The target is a PsiF repeat-containing protein from Parahaliea.

Target sequence: MRTPAWILVSLWVLQGQTAAAEDPDVKACQRLKNSMDRYEEKRRAGGSTAQMDRWKRARQEKKDEFDDRGCRHLRGQLK

Starting antibody Fv, numbered sequentially along each chain: VH: QVQLQESGPGLVAPSQSLSITCTVSGFKLSYRNVNWVRQPPGKGLEWLGMISSEGELSYNSALKSRLSISKDNSKSQVFLKMNSLHTDDTARYYCARSFLNILDYWGQGTTLTVSS VL: DIVLTQSPASLSASVGETVTITCRASGNIGNALAWYQQKQGKSPQLLVYYASNLADGVPSRFSGSGSGTQYSLKINSLQPDDFGSYYCQHHLNLPLTFGGGTKLEIK

Predicted structure:
């Protein structure tokens, strides 16, 4: 079975992205960013004052870990 | 203050196993990676492997069949085990902390001598 | 695996001189290169990361430069305490590899 040239180019790009995304520090920082984004989404969707305060504190905890691990060096590379 | 300190047996006979413990302080093992690096007398540095903050393992492919790295986050300890020792395994063994593969803090190292 | 070729293997220089150590990578490492100093009988210490960033506490007489496959460590105004060995290390990806080292002897 022959693979078209554009599929091979796509596979090389995906392998490059996969290799970069597989770095354990990049993965850990991405998980923290995703968690912060999810709490922000909850706040935008709305809730009680108590829920909004809990989500704000939870996001801050993830941001503190993000900063303590050095993830700021990766900010432009995270989705 | 960040510190790493290795502890090992010093002298071991060939064909036996090595166990070295790296005890860390001043940071959480859940936030940083720890690497093992060795240096034979008068020679250069050789990377052995790494355990990530999340527990992922990577090994030097030439040594992988003989190496095992593990950790206990609650005790702030990282462990290196190497089986089937040869005299060529005589070296100073270091643990070193990393983020993005940069080795920013190193232990003092511990010397392993493999001799009959 | 990326192979790092360090030169010279040894170097003698006088206090106050400027020396340059080079490191060549077998492939493009995108400035992901670190330098370590190992004084006699001590563990390595980080000097430079990402080719040109000085680690905390490293004197400004040390500088790193380079890109692609060619990198250098420069030590201005050499001090007696600079005696020892220097290693480059790439930090692009796993596995990590080191250069063969440069032994710096102070005359």
């Amino acid at each position: 079975m022959r693979t078209p040239a554009w599929i091979l180019v796509s596979l090389w790009v995906l392998q490059g992205q996969t290799a970069a995304a597989e770095d354990p520090d990049v993965k850990a920082c991405q998980r923290l960013k995703n968690s912060m984004d999810r709490y922000e989404e909850k706040r935008r969707a709305g809730g009680s004052t108590a829920q909004m305060d809990r989500w704000k504190r939870a996001r801050q905890e993830k941001k503190d870990e993000f900063d303590d691990r050095g993830c700021r060096h990766l900010r432009g590379q995270l989705k | 203050q960040v510190q790493l300190q290795e502890s090992g047996p010093g002298l071991v006979a060939p064909s036996q196993s090595l166990s070295i413990t790296c005890t860390v302080s001043g940071f959480k093992l859940s936030y940083r990676n720890v690497n093992w690096v060795r240096q034979p007398p008068g020679k250069g540095l050789e990377w052995l492997g790494m355990i990530s903050s999340e527990g992922e393992l990577s090994y030097n492919s030439a040594l992988k069949s003989r190496l095992s790295i593990s950790k206990d986050n609650s005790k702030s300890q990282v462990f290196l085990k190497m089986n089937s020792l040869h005299t060529d395994d005589t070296a100073r063994y270091y643990c070193a902390r990393s983020f993005l593969n940069i080795l920013d803090y190193w232990g003092q190292g511990t010397t392993l001598t493999v001799s009959s | 695996d990326i192979v790092l070729t360090q030169s010279p293997a040894s170097l003698s220089a006088s206090v106050g001189e400027t020396v340059t150590i080079t490191c060549r990578a077998s492939g493009n490492i995108g400035n992901a290169l670190a330098w370590y100093q190992q004084k006699q009988g001590k563990s390595p210490q980080l000097l430079v990361y990402y080719a040109s960033n000085l680690a905390d506490g490293v004197p400004s007489r040390f500088s790193g430069s380079g890109s692609g496959t060619q990198y250098s460590l420069k030590i201005n105004s050499l001090q007696p305490d600079d005696f020892g060995s220097y290693y480059c290390q790439h930090h692009l990806n796993l596995p990590l590899t080191f250069g063969g080292g440069t032994k710096l002897e102070i005359k």

All structures and outcomes here are computed predictions, untested by experiment.

## Candidate 1

Problem: VH Ser53 hydrogen-bonds to target Arg69, VH Phe99 contacts target Asp25, Cys29, Arg69 and Gly70, and VH Asn101 grazes target Asp23 and Asp25. What do Ser53Ala, Phe99Leu and Asn101Leu do together?

Solution: They are predicted to be deleterious. Ala53 and Leu101 make no steady contact, while Leu99 trades target Cys29 and Arg69 for Leu74. The pose shifts, costing further hydrogen bonds to target Asp68 and Arg69. A looser hold there may be responsible.

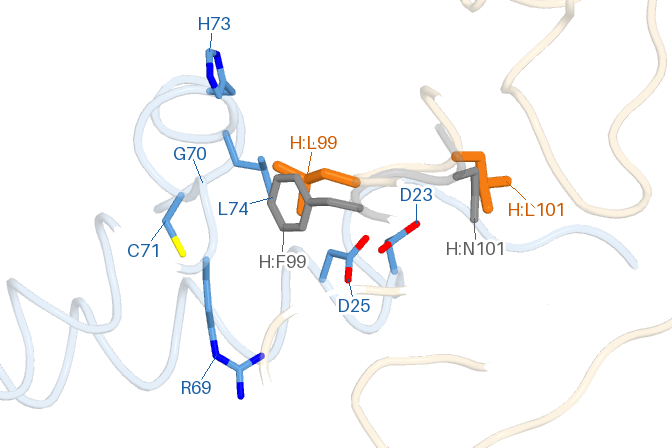
VH Phe99Leu and Asn101Leu (old side chains gray, new orange) near target Asp23, Asp25, Arg69 and Leu74 (blue). Each close-up shows one of several predicted models, with close polar atoms joined by dashes; only those that persist from model to model count as bonds in the text.

## Candidate 2

Problem: VH Arg32 lies against target Arg69 and hydrogen-bonds to the target backbone at Asp68 and Arg69. How does Arg32Tyr fare?

Solution: The substitution is predicted to be deleterious. No reliable pose emerges; perhaps the bulky ring cannot reproduce those bonds.

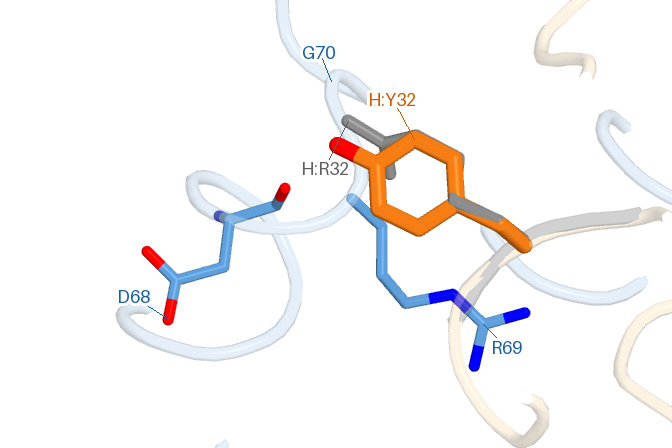
VH Arg32Tyr overlaid on the parent pose, with target Asp68, Arg69 and Gly70.

## Candidate 3

Problem: VH Ser52 contacts target Pro24. Salt bridges join VH Glu54 to target Arg31 and Arg69, and VH Glu56 to target Lys27. What follows from Ser52Asn, Glu54Arg and Glu56Lys?

Solution: A strongly deleterious effect is predicted, with no dependable pose. Repulsion from the target's basic residues is plausible, though no substitution is tested alone.

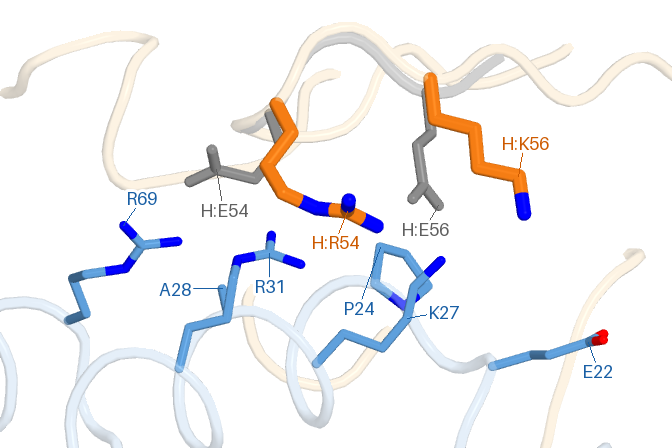
VH Glu54Arg and Glu56Lys overlaid on the parent pose, with target Lys27, Arg31 and Arg69.

## Candidate 4

Problem: VH Leu100 touches target Asp25 and Leu74, and its backbone hydrogen-bonds to that aspartate. What does Leu100Phe do?

Solution: Phenylalanine is predicted to be deleterious. Its contacts are uncertain, but the larger ring may crowd this spot.

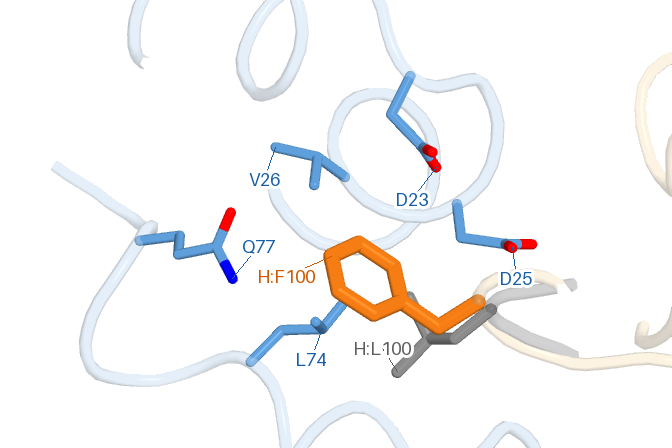
VH Leu100Phe near target Asp25, Val26 and Leu74.

## Candidate 5

Problem: VH Ser52 rests against target Pro24. What is the effect of Ser52Thr?

Solution: It is predicted to be beneficial and enters the parent sequence. Thr52 keeps the contact, and its extra methyl group may suit the proline ring. The pose also shifts: VH Phe99 reaches target Leu74, and VH Glu56 loses its salt bridge.

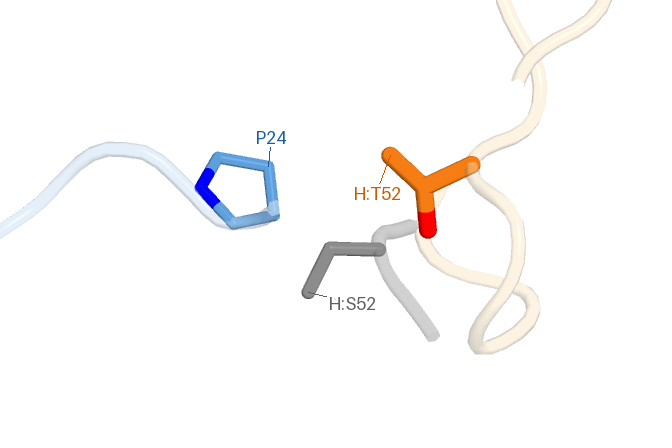
VH Ser52Thr beside target Pro24.

## Candidate 6

Problem: VH Tyr31 lies against Glu65, Asp68 and Arg69 on a target helix. How does Tyr31Val compare?

Solution: Valine is predicted to be deleterious. It retains target Glu65 and Arg69 but loses Asp68, probably because it is too short.

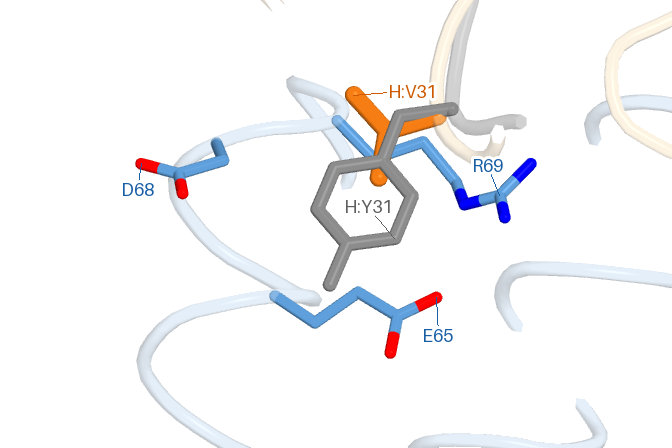
VH Tyr31Val with target Glu65, Asp68 and Arg69.

## Candidate 7

Problem: VH Tyr31 contacts target Glu65, Asp68 and Arg69, VH Thr52 meets target Pro24, and VH Asn101 brushes target Asp23 and Asp25. What comes of Tyr31His, Thr52Trp and Asn101Asp?

Solution: The combination is predicted to be strongly deleterious and cannot be placed reliably. Tryptophan's bulk or the added negative charge near two aspartates could contribute.

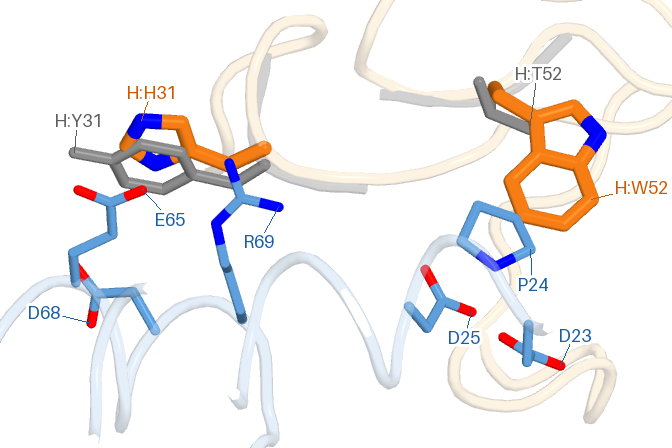
VH Tyr31His and Thr52Trp overlaid on the parent pose, with target Pro24, Glu65, Asp68 and Arg69.

## Candidate 8

Problem: VH Thr52 contacts target Pro24, VH Glu56 only skims it, and VH Asp104 has no steady partner. What about Thr52Ser, Glu56Asp and Asp104Glu?

Solution: Together they are predicted to be neutral and are not kept. In a shifted pose, Asp56 forms a salt bridge with target Lys27, but Ser52 hardly reaches the proline and VH Phe99 loses target Cys29 and Leu74. Gains and losses may cancel.

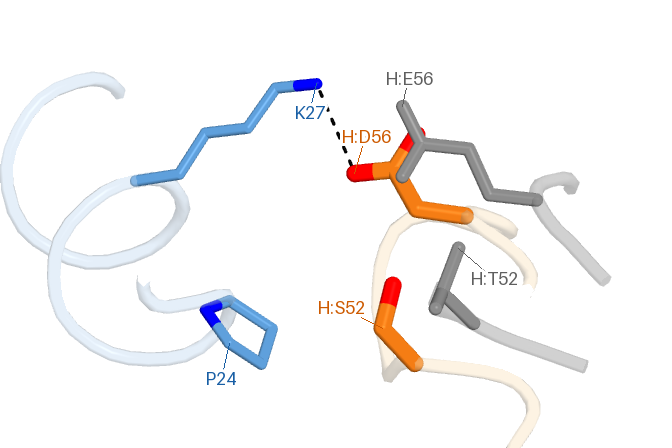
VH Thr52Ser and Glu56Asp with target Pro24 and Lys27.

## Candidate 9

Problem: VH Glu54 forms salt bridges with target Arg31 and Arg69. What does Glu54Asp change?

Solution: The shorter acid is predicted to be neutral, so the parent sequence stands. The pose shifts and only the Arg31 bridge remains, suggesting that one bridge can suffice.

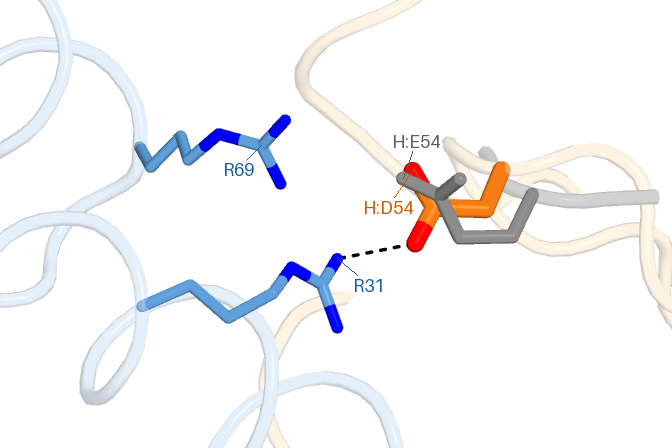
VH Glu54Asp with target Arg31 and Arg69.

## Candidate 10

Problem: VH Asn33 and Ser53 hydrogen-bond to target Asp25 and Arg69 respectively, while VL Tyr49 grazes target His73. How do VH Asn33Tyr, VH Ser53Val and VL Tyr49Asp fare?

Solution: This set is predicted to be strongly deleterious and yields no trustworthy pose. Replacing two small hydrogen-bonding residues with bulkier ones may be the cause, but the three effects cannot be separated.

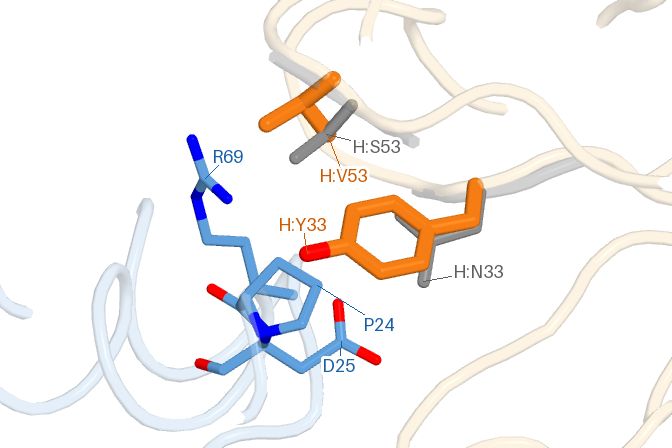
VH Asn33Tyr and Ser53Val overlaid on the parent pose, with target Pro24, Asp25 and Arg69.

## Candidate 11

Problem: VH Tyr31 sits against target Glu65, Asp68 and Arg69. What does Tyr31His do alone?

Solution: Histidine is predicted to be beneficial and joins the parent sequence. It still contacts target Glu65 and Arg69 and now hydrogen-bonds to Asp68. That bond may outweigh the lost contact between VH Phe99 and target Leu74.

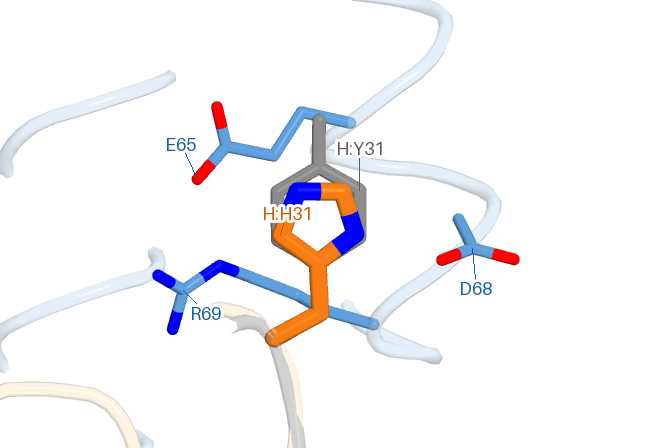
VH Tyr31His with target Glu65, Asp68 and Arg69.

## Candidate 12

Problem: VH Asn101, in CDR-H3, lightly brushes target Asp23 and Asp25. What happens with Asn101Tyr?

Solution: The predicted effect is neutral, and the parent sequence keeps asparagine. The pose shifts and the ring settles against target Asp23 and Pro24. The contacts do not explain why this brings no gain.

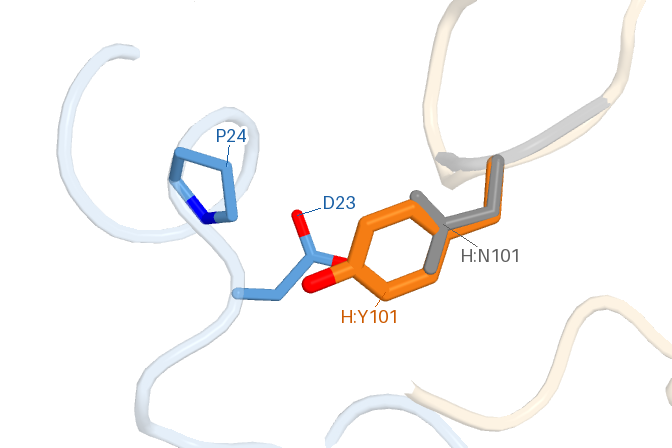
VH Asn101Tyr with target Asp23 and Pro24, the parent overlaid on the new pose.

## Candidate 13

Problem: VH Arg32 hydrogen-bonds to the target backbone at Asp68 and Arg69, VH Ser53 bonds to target Arg69, and VH Asn101 skims target Asp23 and Asp25. What do Arg32His, Ser53Gly and Asn101Tyr do together?

Solution: The trio is predicted to be beneficial and is carried forward. In a shifted pose, His32 hydrogen-bonds to target Asp68, Gly53 has no steady contact, and Tyr101 lies against target Asp23 and Pro24. VH Phe99 regains target Leu74. Since Asn101Tyr alone is neutral, the gain probably involves one or both of the other substitutions.

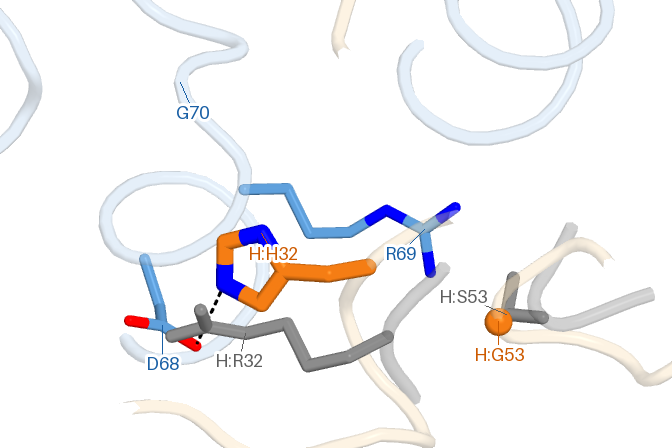
VH Arg32His and Ser53Gly with target Asp68, Arg69 and Gly70.

## Candidate 14

Problem: VH Asn33, in CDR-H1, hydrogen-bonds to target Asp25. How does Asn33Phe compare?

Solution: It is predicted to be strongly deleterious. The ring meets target Pro24 and Asp25, the pose shifts, and VH Thr52 loses the proline. Phenylalanine's side chain cannot donate the hydrogen bond, which likely leaves the aspartate poorly partnered.

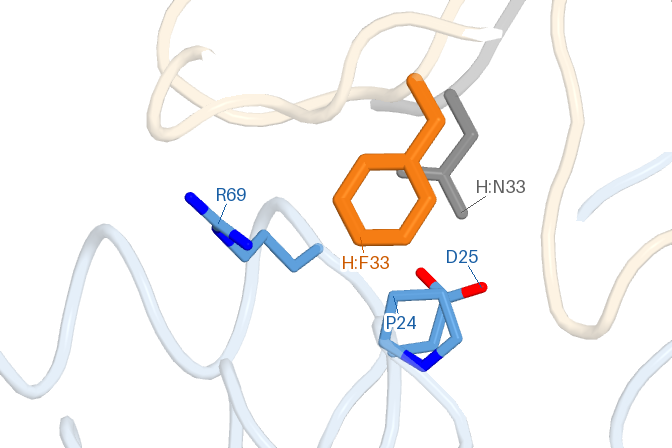
VH Asn33Phe with target Pro24, Asp25 and Arg69.

## Candidate 15

Problem: Framework residue VL Tyr49 now has no steady target contact. What does Tyr49Phe do?

Solution: Removing the hydroxyl is predicted to be neutral, and tyrosine stays. Phe49 also lacks a steady contact, which probably explains the result, although VL Tyr50 picks up target Gln17.

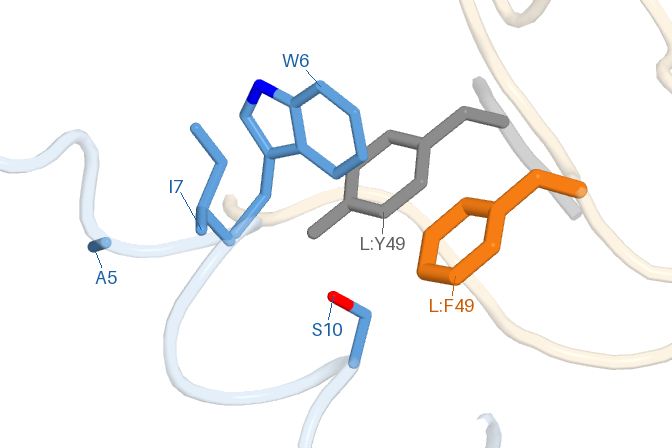
VL Tyr49Phe with target Ala5, Trp6, Ile7 and Ser10.

## Candidate 16

Problem: VH Tyr101 rests against target Asp23 and Pro24. What follows from Tyr101Arg?

Solution: Arginine is predicted to be strongly deleterious. It forms salt bridges with target Asp23 and Asp25, but the pose shifts. VH His31 loses its bond to target Asp68, and VH Phe99 leaves target Asp25. These losses may outweigh the new charge pairs.

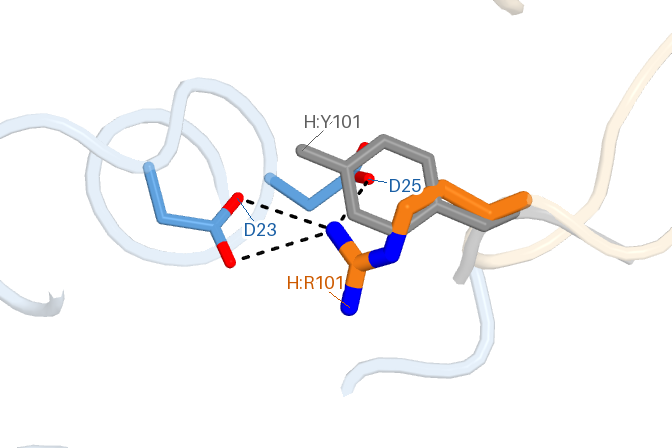
VH Tyr101Arg with target Asp23 and Asp25, the parent overlaid on the new pose.

## What the predictions favor

Candidate 13 is the best overall, carrying VH Tyr31His, Arg32His, Ser52Thr, Ser53Gly and Asn101Tyr. It is predicted to be far better than the start, with moderate confidence in its interface.

Final sequence: VH: QVQLQESGPGLVAPSQSLSITCTVSGFKLSHHNVNWVRQPPGKGLEWLGMITGEGELSYNSALKSRLSISKDNSKSQVFLKMNSLHTDDTARYYCARSFLYILDYWGQGTTLTVSS VL: DIVLTQSPASLSASVGETVTITCRASGNIGNALAWYQQKQGKSPQLLVYYASNLADGVPSRFSGSGSGTQYSLKINSLQPDDFGSYYCQHHLNLPLTFGGGTKLEIK

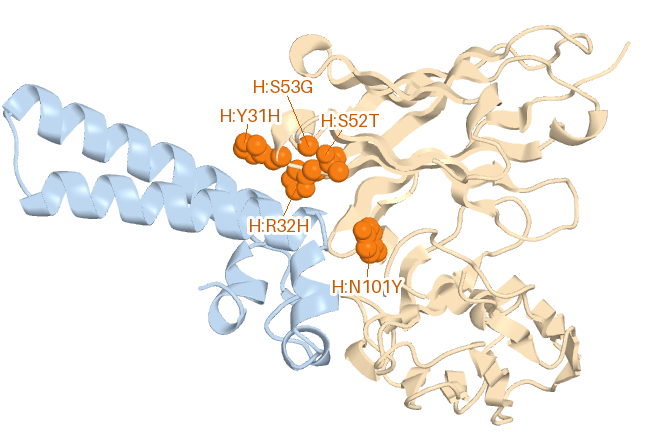
The final complex, with the target pale blue, the binder pale orange and side chains that differ from the start as orange spheres.

The VH loops carry the modelled interface. In CDR-H1, the predictions favor hydrogen-bond donors facing target acids: His31 and His32 toward Asp68, and compact Asn33 toward Asp25. Support for His32, as for VH Gly53, comes only from a combination.

In CDR-H2, they favor small Thr52 against target Pro24 and either acid at position 54 facing target Arg31. In CDR-H3, they favor keeping hydrophobic Phe99 and Leu100 near target Asp25 and Leu74, while position 101 accepts asparagine or tyrosine.

On VH, the predictions argue against valine at 31, tyrosine at 32, phenylalanine at 33 or 100, and arginine at 101 despite its salt bridges. Bulk at 52 and positive charges at 54 and 56 also look unfavorable, though both appear only alongside other substitutions.